The starting design was a 64-residue helical minibinder, modeled with its second helix lying against the target, an RNA polymerase sigma factor 70 region 4 type 2 domain-containing protein from Nocardioidaceae. All structures and effects on binding described here came from computation, not experiment.

Target sequence: MVRQPASRADVEELYRRHAGELRGYLYRRAGQAGADLLGEVFVVALQRLDDLPDPDVRRAWLFGVARRLLLAAQRDVRQRHDAEGERARFVEPADDHGADGDDADRAGRTAAVRAALDSLSEPDRELVRLTEWERLPIADAAVVLGLRPGTARVRLHRARRALAAHPALADLSPPRSLTRGG

Starting binder: MSEKEKEKKKYRKKIFEALNKYRKKANENPELEKDYDYFLILGILYGQTADEEYLKKFEKVTKV

Predicted structure:
């Protein structure tokens, strides 16, 4: 296989193909502040044309850039809030008047889901999200996280089991069956 | 592969299809993304248990 140097046109094609999914990914991790990083992902790609990988890995590479920008931005927010004595967070006042079961149910499940996901290390949580929501193949998610593919598979399997068994999610589970199969 | 393992693989495929549909809608309307972790967890629970109640919960919300 002969690798040709990437060009500005290649980055423009990557933008057309992937900007939508990258914006969604960034927004899911950090809201509008995350989505505002989209341009920086592609600025990095233009600045590092010589470092772009083979075309079949470029999608995973872009997610890797986006993840690194997110982690850097998250670090800056924590430093600012520590200096100001405030906690970093984007949202969350659960608006629960108790009189509306749907709103209380939403607040309860949001807290339960957060507790379960927080029990995972950040890389394992990201591995789960990249494979389950962004639908990266496990090999691509491994590239994003800097893991060997076998390691990524083992950690993903363990993370899924830990989430499914997490006590905070018990209220989401159906009535237990004594015969679960398999 | 046991029959239970085959059923779990089939149900995981259903979850991927449902999440993909929701993700496409959410890319067009970011307001739909505020419960994405919940839906991700429902998908994992469905894939681990094959219990259709998790899929019903997911489909109920994604019909926006």
């Amino acid at each position: 296989m002969v690798r040709q140097p990437a060009s500005r046109a290649d980055v423009e094609e990557l933008y057309r193909r992937h900007a939508g999914e990258l914006r969604g990914y960034l927004y899911r991790r950090a809201g509008q502040a995350g989505a505002d990083l989209l341009g920086e992902v592609f600025v990095v790609a233009l600045q590092r044309l010589d470092d772009l990988p083979d075309p079949d890995v470029r999608r995973a590479w872009l997610f890797g850039v986006a993840r690194r920008l997110l982690l850097a931005a998250q670090r800056d927010v924590r430093q600012r809030h520590d200096a100001e004595g405030e906690r970093a967070r984007f949202v969350e006042p659960a608006d629960d008047h108790g009189a509306d079961g749907d709103d209380a149910d939403r607040a309860g499940r949001t807290a339960a889901v957060r507790a379960a996901l927080d029990s995972l290390s950040e890389p394992d949580r990201e591995l789960v999200r990249l494979t389950e929501w962004e639908r990266l193949p496990i090999a691509d998610a491994a590239v994003v996280l800097g893991l060997r593919p076998g390691t990524a598979r083992v950690r993903l399997h363990r993370a899924r089991r830990a989430l499914a068994a997490h006590p905070a999610l018990a209220d989401l589970s159906p009535p237990r069956s004594l015969t679960r199969g398999g | 592969m046991s029959e239970k393992e085959k059923e779990k693989k089939k149900y995981r495929k259903k979850i991927f299809e449902a999440l993909n549909k929701y993700r496409k809608k959410a890319n067009e309307n970011p307001e739909l993304e505020k419960d994405y972790d919940y839906f991700l967890i429902l998908g994992i629970l469905y894939g681990q248990t094959a219990d259709e109640e998790y899929l019903k919960k997911f489909e109920k919300v994604t019909k926006v």

Binder helix 2 set Y38, I41 and L45 against a hydrophobic patch that included the target's V113, L117, L163, L169 and L172, while its acidic E33, D35 and D37 paired with target arginines. Helix 1 gathered L19, Y22 and R23 around the target's W133, and helix 3 reached the target loop containing P174.

## Step 1: L19F/Y38R

For the L19F/Y38R variant, binding was expected to be far weaker than for the starting design, the first reference. Binder L19 had rested on target W133, and binder Y38 on target R109, V113 and L172. The variant could not be placed reliably, so its contacts were unknown. An arginine facing target R109 might be repelled, but this pair alone could not assign the blame.

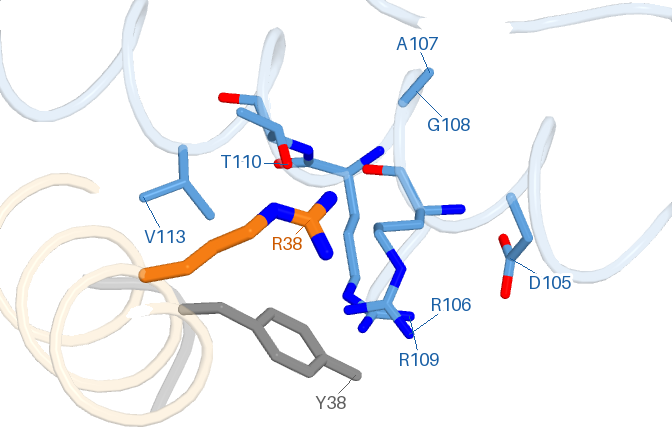
Y38R overlaid on the earlier pose near target R106, R109 and V113, with the old side chain gray, the new one orange and target residues blue. Only one of the repeated predictions is pictured each time, with dashes for its possible hydrogen bonds; a bond that most other predictions lack is treated as absent in the text.

## Step 2: Y36A

After Y36A, the modeled interface was plausibly more stable, and this variant became the reference. The tyrosine had touched target R28, R129 and W133 and hydrogen-bonded to the R28 backbone. Alanine kept only the packing against R28 and W133. Since giving up contacts helped, the ring may have been crowding this spot.

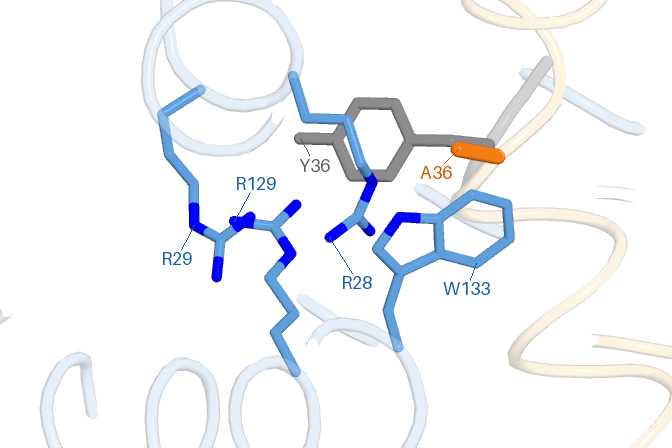
Y36A among target R28, R29, R129 and W133.

## Step 3: E31I

E31I seemed to diminish predicted affinity and was dropped. This helix 2 glutamate had only grazed target R106, and isoleucine found no consistent partner. The contacts explain little, though losing a negative charge near an arginine-rich surface may have mattered.

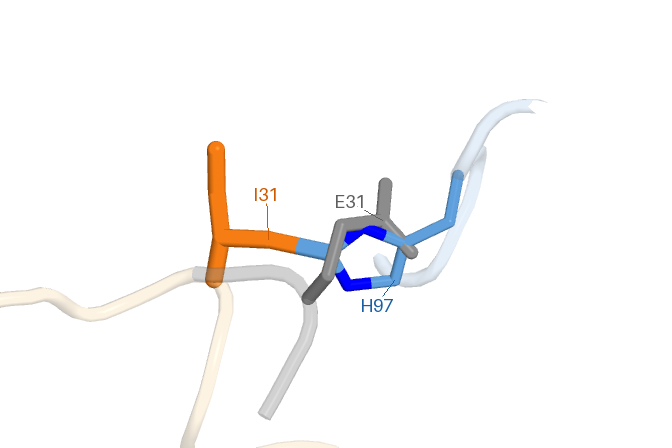
E31I with target H97.

## Step 4: R23F

With R23F, the binder was predicted to bind less readily than the reference. Phenylalanine still leaned on target W133 and removed a positive charge near target R135, but it could not make arginine's hydrogen bond to the W133 backbone. Binder L19 and Y22 also came off W133, and binder A36 off target R28, suggesting that the arginine helped seat this whole region.

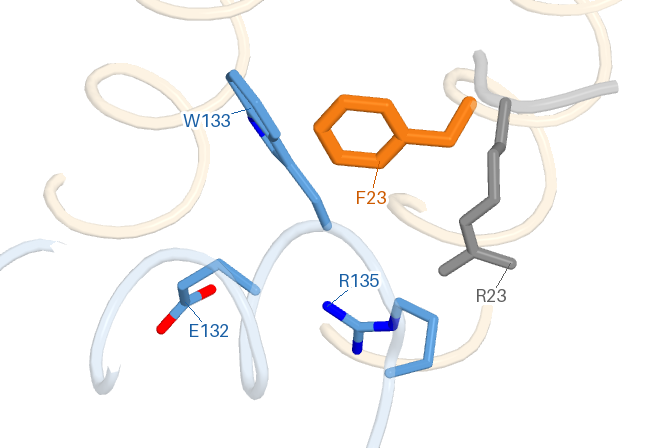
R23F beside target E132, W133 and R135.

## Step 5: Y54S

Y54S was predicted to leave the binder better able to bind, and it joined Y36A in the reference. The helix 3 tyrosine had lain against target L172, S173 and P174, with a hydrogen bond to S173, whereas serine made no lasting contact. Elsewhere, binder E17 and N20 engaged target R135, and binder L45 reached target L169. Removing the ring perhaps let the other two helices settle more favorably.

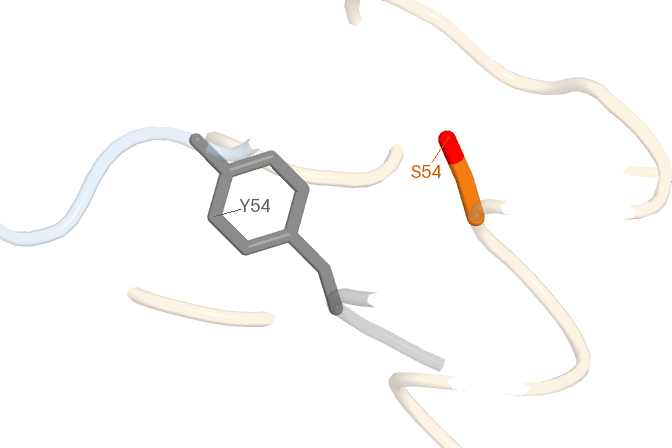
Y54S, with the old binder overlaid on the new pose and no target residue near enough to show.

## Step 6: F16D

The modeled complex suggested that F16D did not appreciably change binding, so the reference stayed. On helix 1, F16 had touched target E132 and R135, its backbone hydrogen-bonding to R135. Aspartate formed a salt bridge with R135 instead, but sat near the like-charged E132, and binder E17 lost its own bridge to R135. The gains and losses may have cancelled.

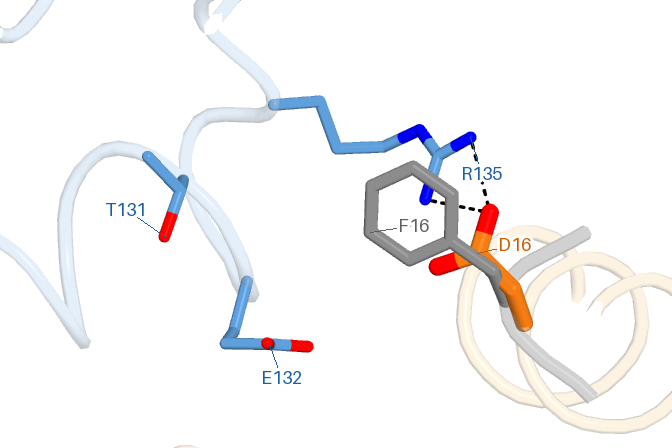
F16D near target T131, E132 and R135.

## Step 7: R23W

For R23W, expected binding was far weaker than the reference's. The arginine had packed against target W133 and hydrogen-bonded to its backbone, while the variant gave no trustworthy bound arrangement to inspect. Both aromatics tried here fared poorly, which suggests a need for a slender, flexible hydrogen-bond donor.

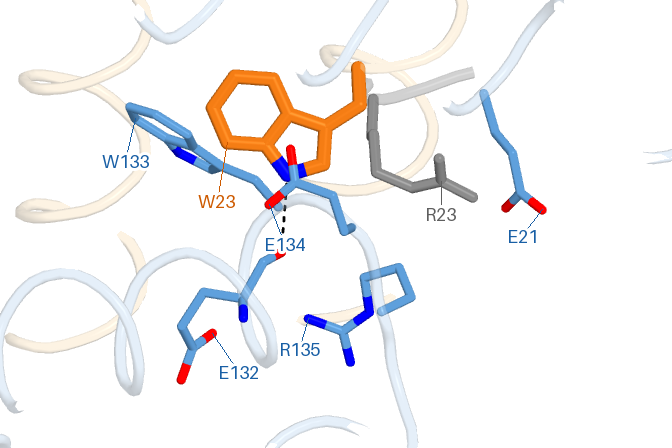
R23W with target E21, W133, E134 and R135.

## Step 8: N20H/Y22E

The computed interface after N20H/Y22E was plausibly less stable than the reference's. Histidine lost the asparagine's hydrogen bond and packing with target R135, and glutamate hardly reached target W133, where the tyrosine ring had rested. Binder F16 also left target E132 and R135. New contacts elsewhere, including binder F39 on target W133, apparently did not compensate. Either mutation could have been responsible.

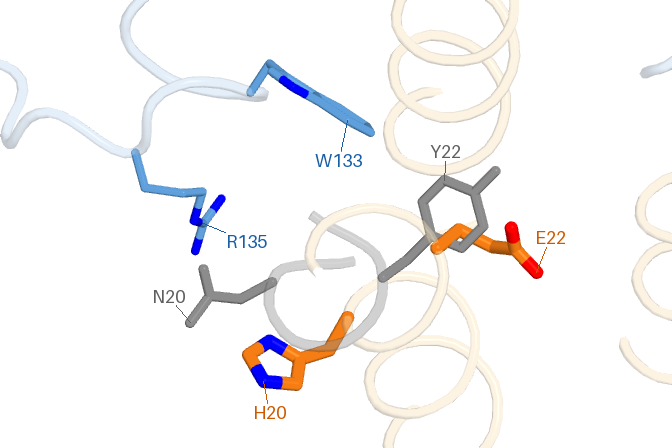
N20H/Y22E beside target W133 and R135.

## Step 9: Y46E

Y46E seemed to diminish predicted affinity sharply. The helix 2 tyrosine had sat against target P174, while glutamate merely brushed target S173. Binder E53 picked up target R176, but target R135 lost its hydrogen bond to binder F16 and its salt bridge to binder E17. Aromatic rings pack well on proline, and a carboxylate was probably a poor substitute.

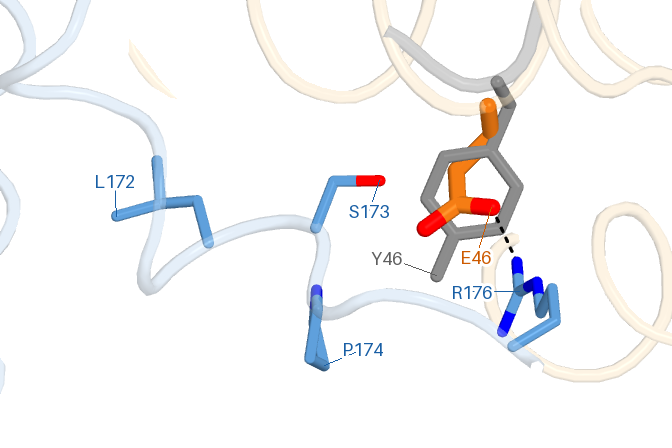
Y46E near target L172, S173, P174 and R176.

## Step 10: L19F

Carrying L19F, the binder was computed to bind less readily than the reference. Phenylalanine touched target W133 as leucine had, but binder F16 lost target E132, and binder E17 and N20 lost contacts with target R135. The larger ring may have nudged helix 1. The setback was smaller than in step 1, hinting that Y38R had added harm there, although the references differed.

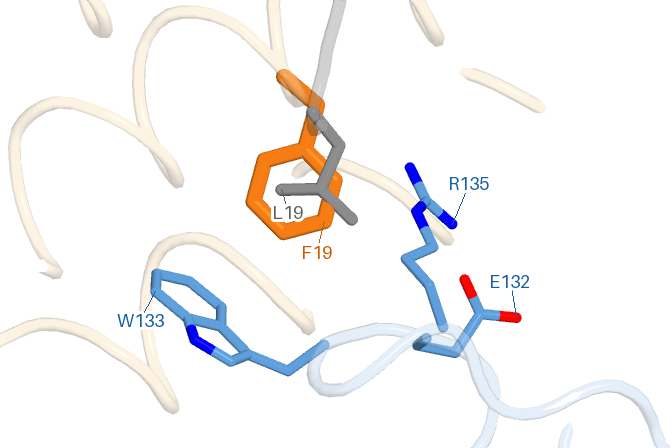
L19F beside target E132, W133 and R135.

## Step 11: E17Q/L40W

E17Q/L40W was predicted to leave the binder much less able to bind, and no dependable pose emerged. Binder E17 had formed a salt bridge with target R135, and binder L40 had nestled among target R129, E132 and W133. Tryptophan may have been too large for that space, but its effect could not be separated from the lost charge.

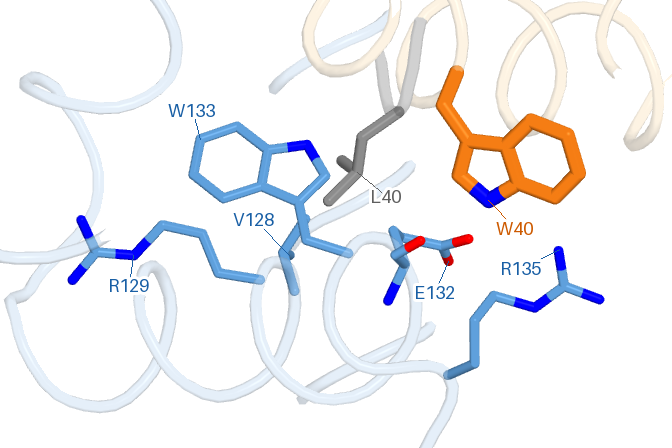
L40W among target V128, R129, E132 and W133.

## Step 12: F16E/E33S

The model suggested that F16E/E33S loosened binding relative to the reference. Glutamate at 16 gave up phenylalanine's contacts with target E132 and R135 without forming the salt bridge that aspartate had made. Serine at 33 still touched target R28 but could not pair with its charge. Binder E17 also lost its bridge to target R135, so weakening at both sites may have contributed.

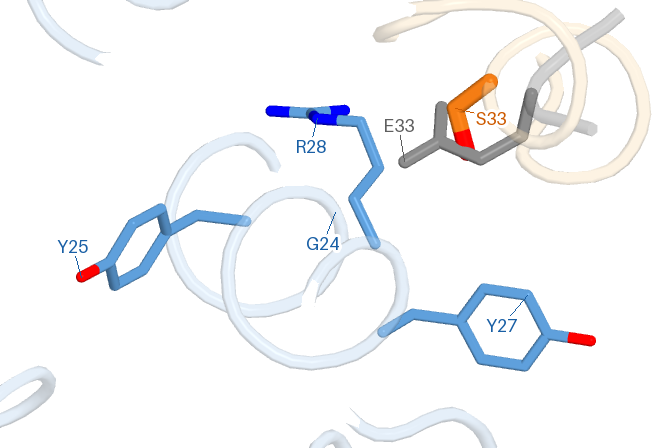
E33S near target G24, Y25, Y27 and R28.

## Step 13: Y46W

For Y46W, binding was expected to be weaker than the reference's. Tryptophan kept the contact with target P174 and added a hydrogen bond to the backbone of target L172, while binder N27 reached target G20 and E21. However, binder N20 lost its hydrogen bond to target R135, and binder Q48 left target A164. A larger ring cost less than glutamate had, but tyrosine apparently fitted best.

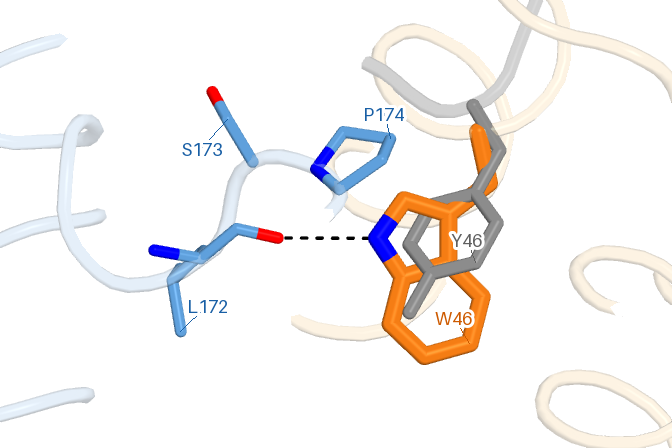
Y46W beside target L172, S173 and P174.

## Step 14: A26I

After A26I, the modeled interface was plausibly less stable. The helix 1 alanine had only skimmed target W133, and isoleucine packed against it with no contacts lost elsewhere. The contacts therefore do not explain this result.

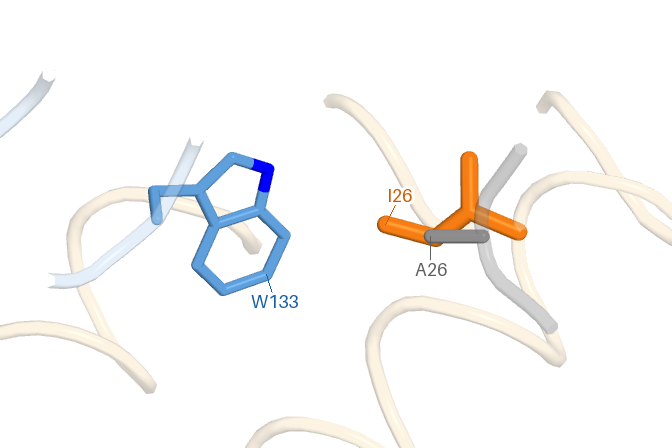
A26I next to target W133.

## Step 15: I41L

I41L appeared to lower predicted affinity. In the middle of helix 2, leucine touched the same target residues as isoleucine: V113, L117, L163 and L169. Yet binder F16 lost its backbone hydrogen bond to target R135, and binder Y46 came off target P174. Different branching at the center may have shifted both edges of the interface.

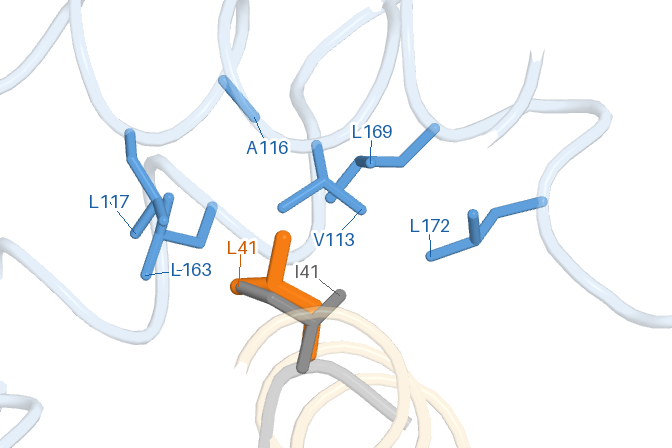
I41L among target V113, L117, L163 and L169.

## Step 16: F16D/E33D

With F16D/E33D, the binder was predicted to bind more readily, and the variant became the reference. D16 again traded phenylalanine's contacts for a salt bridge with target R135, while binder E17 lost its own. D33 kept glutamate's packing and salt bridge with target R28. Because F16D alone had been neutral on the same reference, the gain probably came from E33D, alone or in combination. A shorter acid might hold the same bridge with less flexibility to lose.

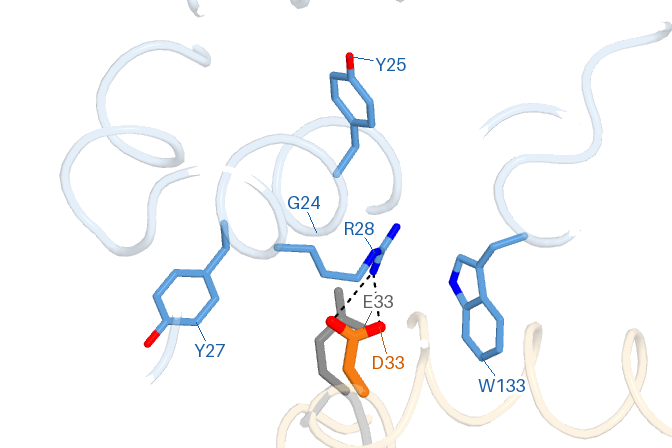
E33D near target Y27, R28 and W133.

## The resulting design

The best design overall was F16D/E33D/Y36A/Y54S. Its interface was confidently modeled, and its predicted binding was far better than the starting design's.

Final binder: MSEKEKEKKKYRKKIDEALNKYRKKANENPELDKDADYFLILGILYGQTADEESLKKFEKVTKV

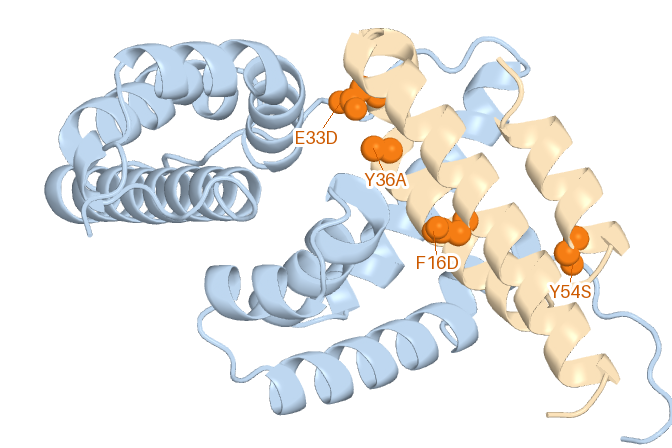
The final complex, with the target pale blue, the binder pale orange and the F16D/E33D/Y36A/Y54S side chains as orange spheres.

Against this target, the predictions favor a closely fitted hydrophobic face on binder helix 2: tyrosine at 38 and 46, isoleucine at 41 and leucine at 40, alongside the untested I44 and L45. Around target W133, they favor binder L19, Y22 and a hydrogen-bonding R23, with small alanines at 26 and 36. The evidence for positions 22, 38 and 40 came only from paired mutations. The target's arginines were met by acids at binder 16, 33, 35 and 37, with aspartate preferred at 33, at least alongside D16.

The predictions disfavor extra bulk at binder 19, 26 and 46, aromatics at 23, glutamate at 46 and isoleucine in place of E31. They also prefer alanine at 36 and serine at 54 to tyrosines that touched more of the target, so a side chain is best judged by how the whole interface sits around it.